Designing a nanobody against an Aureimonas NUDIX hydrolase

The target is a NUDIX hydrolase from Aureimonas: MPALKKHKDVKYQVASMPLRINADGHLQVLLVTSRETRRWVLPKGNLMKGKTPSRAAAIEALEEAGVTGKISKTPYDSFQYWKRGRKAFAFAVVEVFVLIVTGRRASWKEKKQRRQVWVTPTQASVMVLEPGLQSILYRLADDEDIEQVVRDHASKEQARTAIAAEGA

The starting nanobody, numbered sequentially rather than by an antibody scheme: QVQLQESGGGLVQAGGSLRLSCAVSGISVSRLDTYWYRQAPGKQRELVAIITSRGYTDYADSAKGRFTISRDNTKNTVYLQMDNLKPEDTAVYYCNADYLFSSYWGQGTQVTVSS

Folding the sequences together gives this model.
């Protein structure tokens, strides 16, 4: 799979949008706080040498939020923002991948550095600051296809667990 | 529903050209990673060219310099321009696309290059 190529004046990043169905049957997304400004964001970071953008997004979710699961092959959407650097702002493009969460580590790299919360997509859309990300989360709230994919995966995990318990 | 339909295959003499089309319905091609594969009789299916959702392209060594992948967002179609065709390019050519968690395939179009 081709990796994103770096352009001279643009920073390319990847983000995970971690999703689950909660006990009440509602779709939720996981947000984390940024380390420096403590604003609500998706787990995100730079491209990684030798890894696909989707794999890099999954790694960032593990390192920043401690969650694992099934990552989408292609991005759900992207957003742009002006990133403050040491000397100037840089234009950043963030590709957003869907992570269907199936697991959580007890310990992870940035556990003590970031808070996290599970919220509905509508609630998430008013918690984040970047307008492009707000728009993505607002659209997610009405995305029946993604919601069904997450539900189907949750049903498969429940069936797998029941079979394993009976076989024990 | 995402569907892919290839066209533009046929019989051509060596040194000739063909343009394959992959018409996409159900989603914008700008949201797909799209691939051209080919499979000759008795051989494994092999990757020929890639165009990502952001428009970056790459090619197998056998295709570099002769084939060009492109897309037209208004016609929702991905193209494979094949120039200087050789008998070893004879194969069924398949359009393949990835979207989120899914992979979609066309039915293929035959390309036959005669000596």
């Amino acid at each position: 799979m081709p990796a994103l190529k770096k352009h001279k004046d643009v920073k390319y990043q990847v983000a995970s949008m971690p999703l689950r169905i909660n006990a009440d049957g509602h779709l939720q997304v996981l947000l984390v706080t940024s380390r420096e400004t403590r604003r609500w964001v998706l787990p995100k970071g730079n491209l990684m040498k030798g890894k696909t953008p989707s794999r890099a997004a999954a790694i960032e979710a593990l390192e920043e939020a401690g969650v694992t699961g099934k990552i989408s092959k292609t991005p759900y959407d992207s957003f742009q923002y002006w990133k403050r650097g040491r000397k100037a702002f840089a234009f950043a493009v963030v590709e957003v991948f869907v992570l269907i969460v199936t697991g959580r580590r007890a310990s992870w790299k940035e556990k003590k550095q970031r808070r996290q919360v599970w919220v509905t997509p509508t609630q998430a859309s008013v918690m984040v600051l970047e307008p492009g990300l707000q728009s993505i989360l607002y659209r997610l709230a009405d995305d029946e296809d993604i919601e069904q994919v997450v539900r189907d995966h949750a049903s498969k995990e429940q069936a797998r667990t029941a079979i394993a318990a009976e076989g024990a | 529903q995402v569907q892919l339909q290839e066209s533009g295959g046929g019989l051509v003499q060596a040194g000739g050209s063909l343009r394959l089309s992959c018409a996409v319905s159900g989603i914008s091609v700008s949201r797909l990673d799209t691939y051209w594969y080919r499979q000759a009789p008795g051989k494994q299916r092999e990757l020929v060219a890639i165009i990502t959702s952001r428009g970056y392209t790459d090619y197998a060594d056998s295709a570099k310099g002769r084939f060009t992948i492109s897309r037209d967002n208004t016609k929702n179609t991905v193209y494979l321009q094949m120039d200087n065709l050789k008998p070893e390019d004879t194969a069924v050519y398949y359009c393949n696309a990835d979207y989120l968690f899914s992979s979609y395939w066309g039915q293929g179009t035959q390309v036959t290059v005669s000596s």

Every structure and binding outcome described here comes from computation, not from experiment.

1. What happens with S to F at position 53, in the binder's CDR2? The serine only grazes target P75 and E95. Result: predicted affinity rises, and this design becomes the baseline. F53 lies against target P53, P75, E95 and F97, while binder R54 gives up its packing on E95. The ring probably fills a largely nonpolar patch that serine is too small to cover.

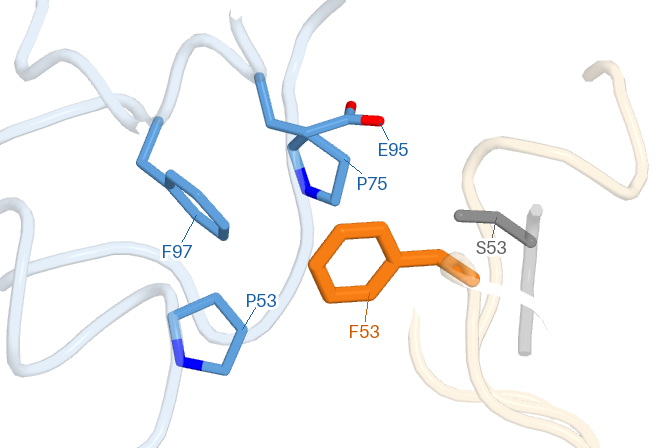
S to F at binder position 53, with the old side chain in gray, the new one in orange, and target P53, P75, E95 and F97 in blue. In every panel, a dashed line is a polar contact in that particular model; a bond that most other predictions lack is treated as absent in the text.

2. How does L to N at position 100, in CDR3, fare? The leucine rests against target S72 and Y76, and its backbone hydrogen-bonds to target T74 and the backbone of K73. Result: predicted affinity falls sharply, so the leucine stays. The complex cannot be modelled with confidence. Asparagine is close to leucine in size, which suggests that the loss of nonpolar surface is the problem.

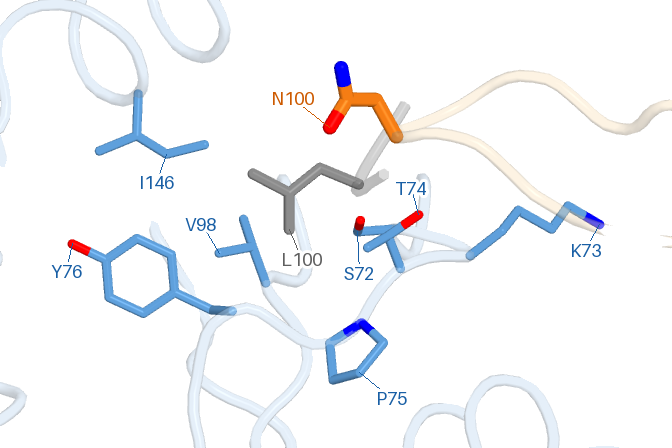
L to N at binder position 100, near target S72, K73, T74 and Y76.

3. What about F to N at position 101, next along CDR3? The ring sits among target K70, I71, S72, V98, I100 and V149. Result: the design comes out far behind in the prediction and is dropped. No reliable pose emerges, but a small amide is presumably a poor match for a pocket lined with isoleucines and valines.

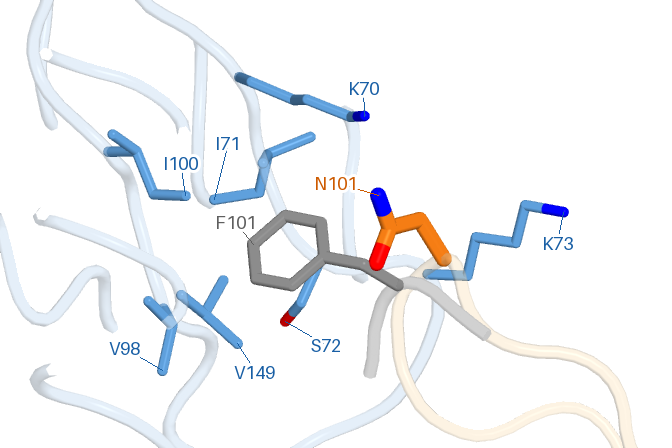
F to N at binder position 101, overlaid on the baseline pose with target I71, V98, I100 and V149.

4. What follows from F to N at position 53, D to K at position 98 and L to E at position 100 together? Binder F53 covers the target patch around P75 and F97, D98 brushes target K73 and T74, and L100 lies against target S72 and Y76. Result: the combination is predicted to impair binding severely, and the baseline stands. The nanobody has no dependable placement. Making two nonpolar contacts polar is a plausible cause, though the three swaps cannot be judged separately.

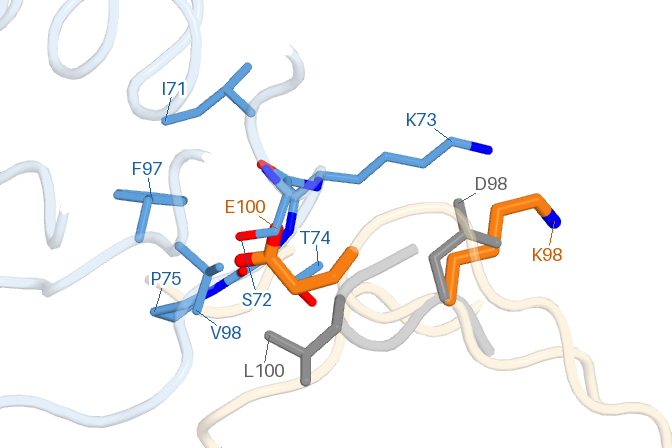
L to E at binder position 100 and D to K at 98, overlaid on the baseline pose near target S72, K73 and T74.

5. Does Y to H at position 99 change anything? This CDR3 tyrosine makes only glancing contact with target T74, P75 and Y76. Result: the design comes out ahead in the prediction and is the new baseline. H99 just brushes target T74. Binder D98 now packs against target K73, while binder F53 loses its packing with target P53, E95 and F97. These mixed changes do not readily explain the gain.

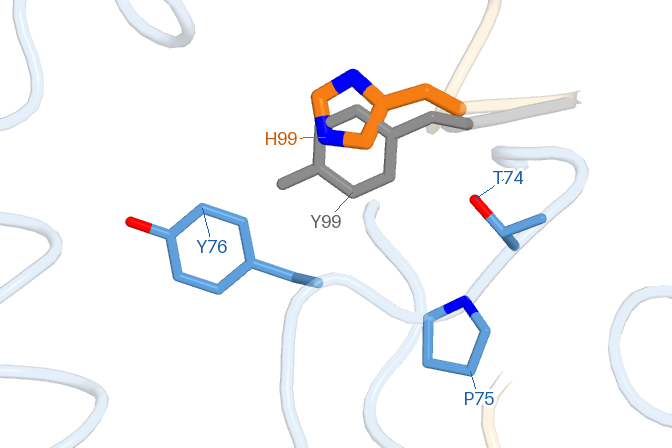
Y to H at binder position 99, beside target T74, P75 and Y76.

6. What comes of combining R to V at position 31, D to L at position 33 and T to D at position 52? In CDR1, R31 hydrogen-bonds to the backbone of target Y76 and lies near target R139, while D33 rests on target T74. T52, in CDR2, has no lasting contact. Result: the set is predicted to improve binding, and all three swaps join the baseline. V31 and L33 touch the target only lightly, D52 makes no steady contact, and binder F53 regains its full patch. Removing the repulsion between two arginines may help, but no swap can be credited alone.

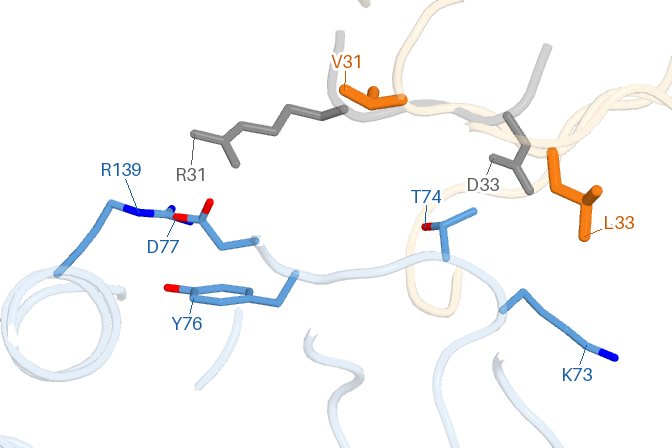
R to V at binder position 31 and D to L at 33, with target K73, T74, Y76 and R139.

7. How does the interface respond to L to I at position 100? The leucine contacts target S72 and Y76, with backbone hydrogen bonds to K73 and T74. Result: predicted affinity falls steeply, and leucine is kept. Isoleucine retains the packing and the T74 bond but loses the backbone pairing with K73. Binder D98 also loses its packing on K73, although binder V31 and H99 gain contacts with target P75. A branch right next to the backbone may keep the loop from pairing closely with the target.

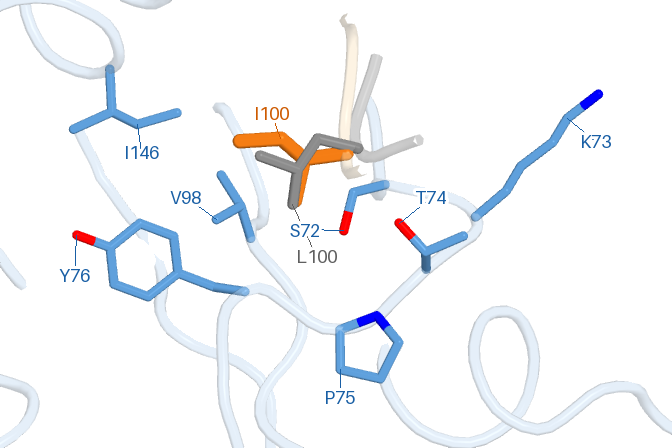
L to I at binder position 100, with target S72, K73, T74 and Y76.

8. What is the effect of F to V at position 53, D to Y at position 98 and F to Y at position 101? Binder F53 covers the target's P75 and F97 patch, D98 leans on target K73, and F101 fills its pocket, which now includes target I146. Result: this design comes out far behind in the prediction and is set aside, with no trustworthy pose. A smaller side chain at 53, extra bulk at 98 or a buried hydroxyl at 101 could each contribute.

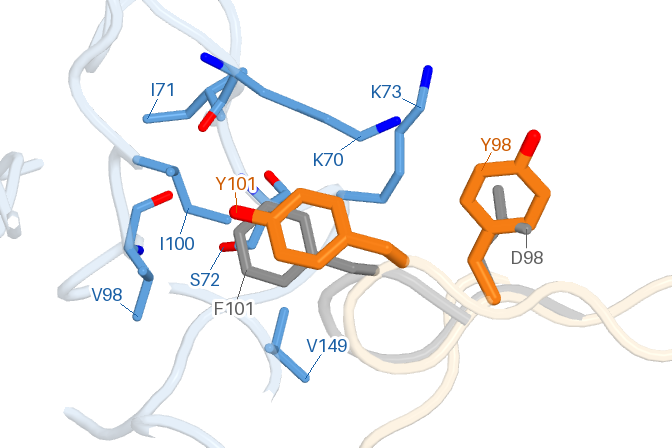
F to Y at binder position 101 and D to Y at 98, overlaid on the baseline pose with target I71, K73, V98 and V149.

9. What does F to Q at position 101 do? The phenylalanine touches target K70, I71, S72, V98, I100, I146 and V149. Result: the swap is predicted to impair binding greatly, so F101 remains. The binding geometry is too uncertain to read. Glutamine reaches farther than asparagine, but it likely has the same difficulty, since aliphatic pocket walls offer an amide no hydrogen bonds.

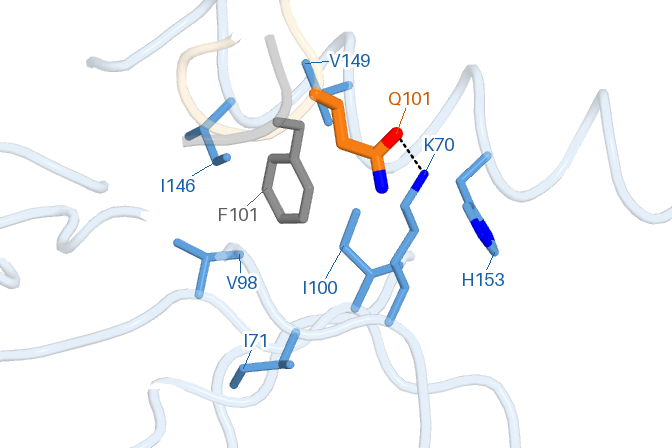
F to Q at binder position 101, among target I71, V98, I100, I146 and V149.

10. And L to Q at position 100? Here the leucine's side chain meets target S72 and Y76 while its backbone holds K73 and T74. Result: predicted affinity falls, and the baseline is unchanged. Glutamine keeps both hydrogen bonds and the Y76 contact, but no longer packs against S72. Its two methylene groups may partly imitate leucine, which would explain why it costs less than the shorter asparagine or the beta-branched isoleucine.

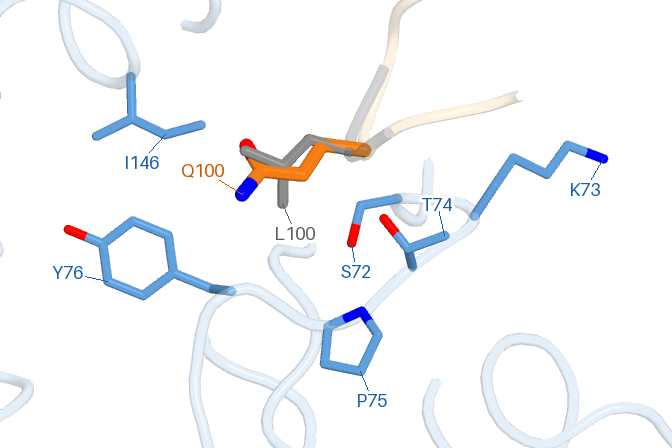
L to Q at binder position 100, next to target S72, K73, T74 and Y76.

11. Where does R to S at position 54 lead? This CDR2 arginine skims target L47, P53 and E95. Result: the design comes out behind in the prediction, and R54 is retained. The serine makes only faint contact with target L4 and K5. Such light contacts explain little, though the arginine may supply a longer-range attraction to the negatively charged E95.

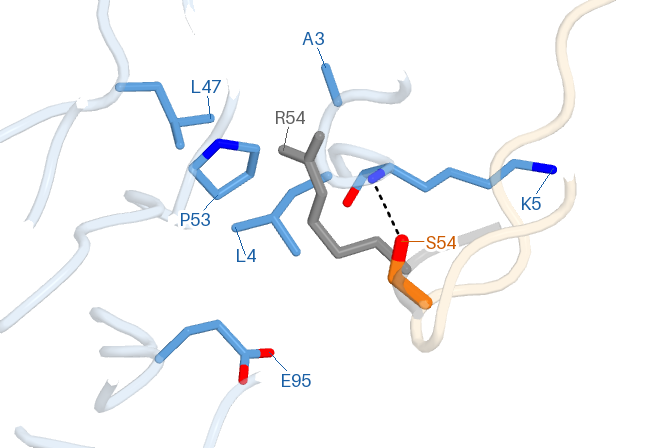
R to S at binder position 54, with target L4, K5, L47, P53 and E95.

12. How does F to A at position 101 turn out? The ring occupies the pocket formed by target I71, V98, I100, I146 and V149. Result: predicted affinity falls a long way, and the swap is discarded. No convincing pose is found. Alanine is nonpolar but tiny, so the pocket appears to need bulk as well as hydrophobic character.

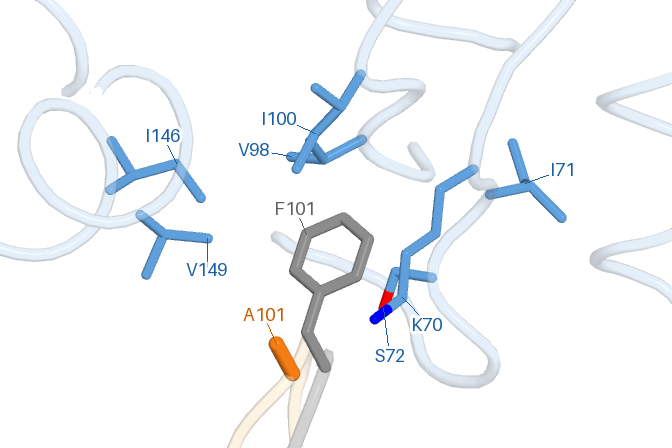
F to A at binder position 101, with target I71, V98, I100, I146 and V149.

13. What if R to I at position 54, Y to W at position 56 and L to V at position 100 come together? Binder R54 lightly touches target L47, P53 and E95, Y56 grazes target Y12, and L100 holds the target stretch from S72 to Y76. Result: the trio is predicted to impair binding heavily and is not kept. The pose shifts. I54 meets target Y12 and E95, W56 meets target L4, K5 and K6, and V100 adds target V98. Binder V31 and H99 gain contacts too, but target K73 loses both its backbone bond to position 100 and its packing with binder D98. The echo of design 7 points to beta branching, without isolating it. More contacts need not mean better predicted binding.

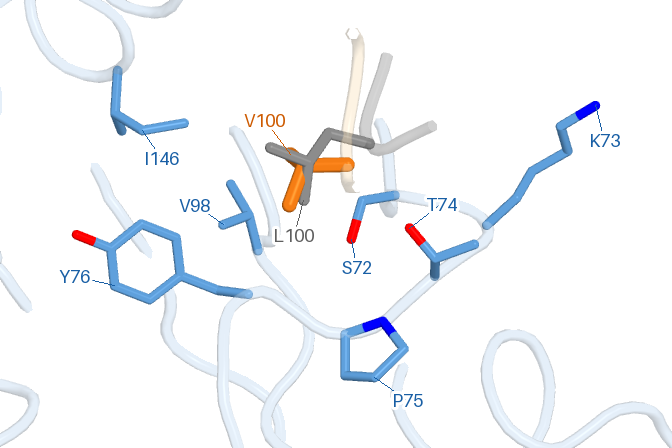
L to V at binder position 100, near target S72, K73, T74, Y76 and V98.

14. What is the outcome of Y to F at position 56? The CDR2 tyrosine is in marginal contact with target Y12. Result: predicted affinity is essentially unchanged, and the baseline keeps Y56. The phenylalanine has no persistent partner on the target, suggesting that the hydroxyl contributes little at this edge of the interface.

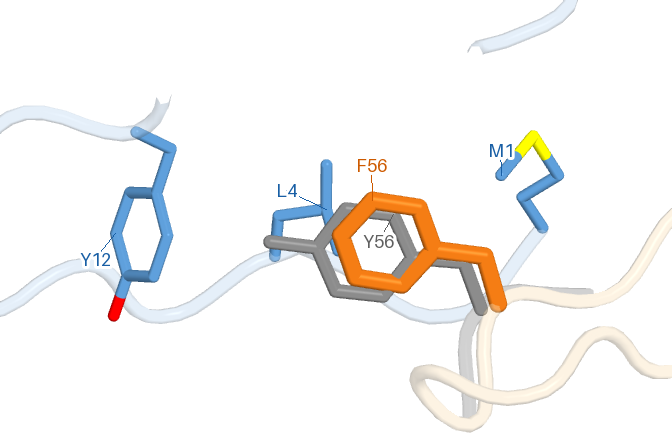
Y to F at binder position 56, with target M1, L4 and Y12.

15. What does F to S at position 53, a return to the starting residue, do in the present baseline? The ring lies against target P53, P75, E95 and F97. Result: the design comes out far behind in the prediction, so F53 stays. Serine packs against P75 and hydrogen-bonds to E95, and binder R54 regains its packing with E95. These contacts apparently cannot replace the broad surface of the ring, in agreement with design 1.

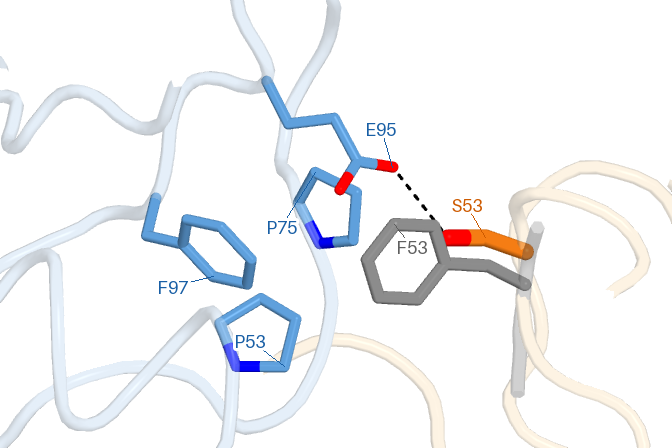
F to S at binder position 53, beside target P53, P75, E95 and F97.

16. How about L to Q at position 32? This CDR1 leucine only just reaches target T74. Result: the swap is predicted to impair binding and is left out. Glutamine touches T74 just as lightly, so the contacts do not account for the loss. The leucine may instead help shape the binder's own loop.

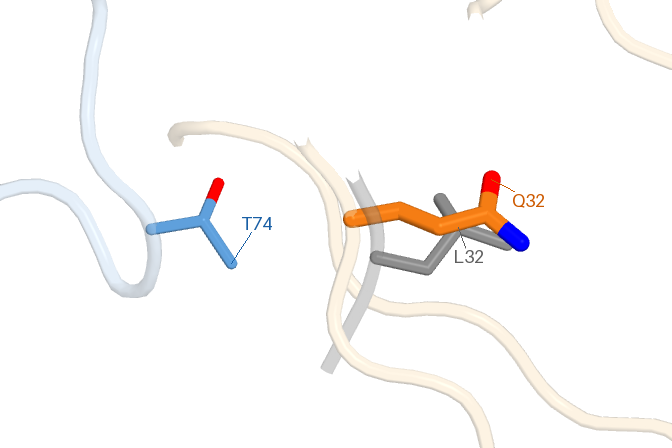
L to Q at binder position 32, near target T74.

17. What happens with L to Y at position 32, L to Y at position 33 and Y to A at position 56? Both leucines graze target T74, L33 also brushes target K73, and Y56 skims target Y12. Result: predicted affinity falls sharply, and the baseline holds. The complex has no reliable arrangement. Two large rings might crowd the target loop around T74, but their effect cannot be separated from that of the alanine.

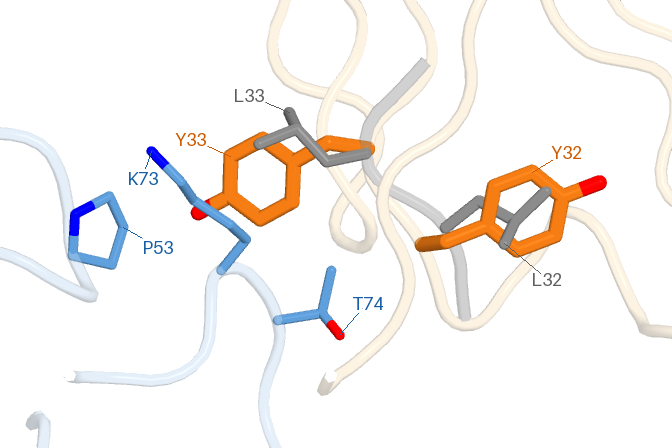
L to Y at binder positions 32 and 33, overlaid on the baseline pose with target P53, K73 and T74.

The best design overall is design 6, which comes out far ahead of the starting nanobody in the prediction and has a confidently modelled interface. It carries R to V at position 31, D to L at 33, T to D at 52, S to F at 53 and Y to H at 99.

Its sequence: QVQLQESGGGLVQAGGSLRLSCAVSGISVSVLLTYWYRQAPGKQRELVAIIDFRGYTDYADSAKGRFTISRDNTKNTVYLQMDNLKPEDTAVYYCNADHLFSSYWGQGTQVTVSS

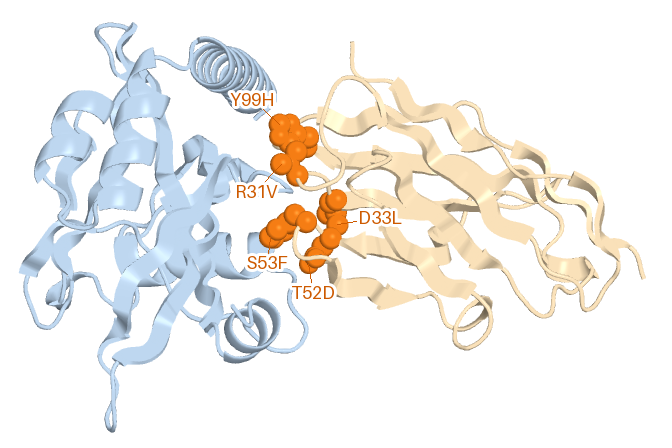
The final complex, with the target in pale blue, the binder in pale orange and the side chains that differ from the start as orange spheres.

Against this target, the predictions favor three hydrophobic anchors on the binder. Position 101 suits phenylalanine, which fills the pocket of target I71, V98, I100, I146 and V149. Position 100 suits leucine, which lies against target S72 and Y76 while its backbone bonds to K73 and T74. Position 53 suits an aromatic ring spread over target P53, P75, E95 and F97.

Around these anchors, binder D98 rests on target K73, though it is never changed alone. The predictions also prefer binder L32, R54 and H99 despite their light contacts, and V31, L33 and D52 as a set. Position 56 accepts either tyrosine or phenylalanine.

The predictions argue against small or polar side chains at the anchors, and against beta branching at binder position 100. They also disfavor trading the backbone pairing with target K73 for extra contacts at the rim of the interface.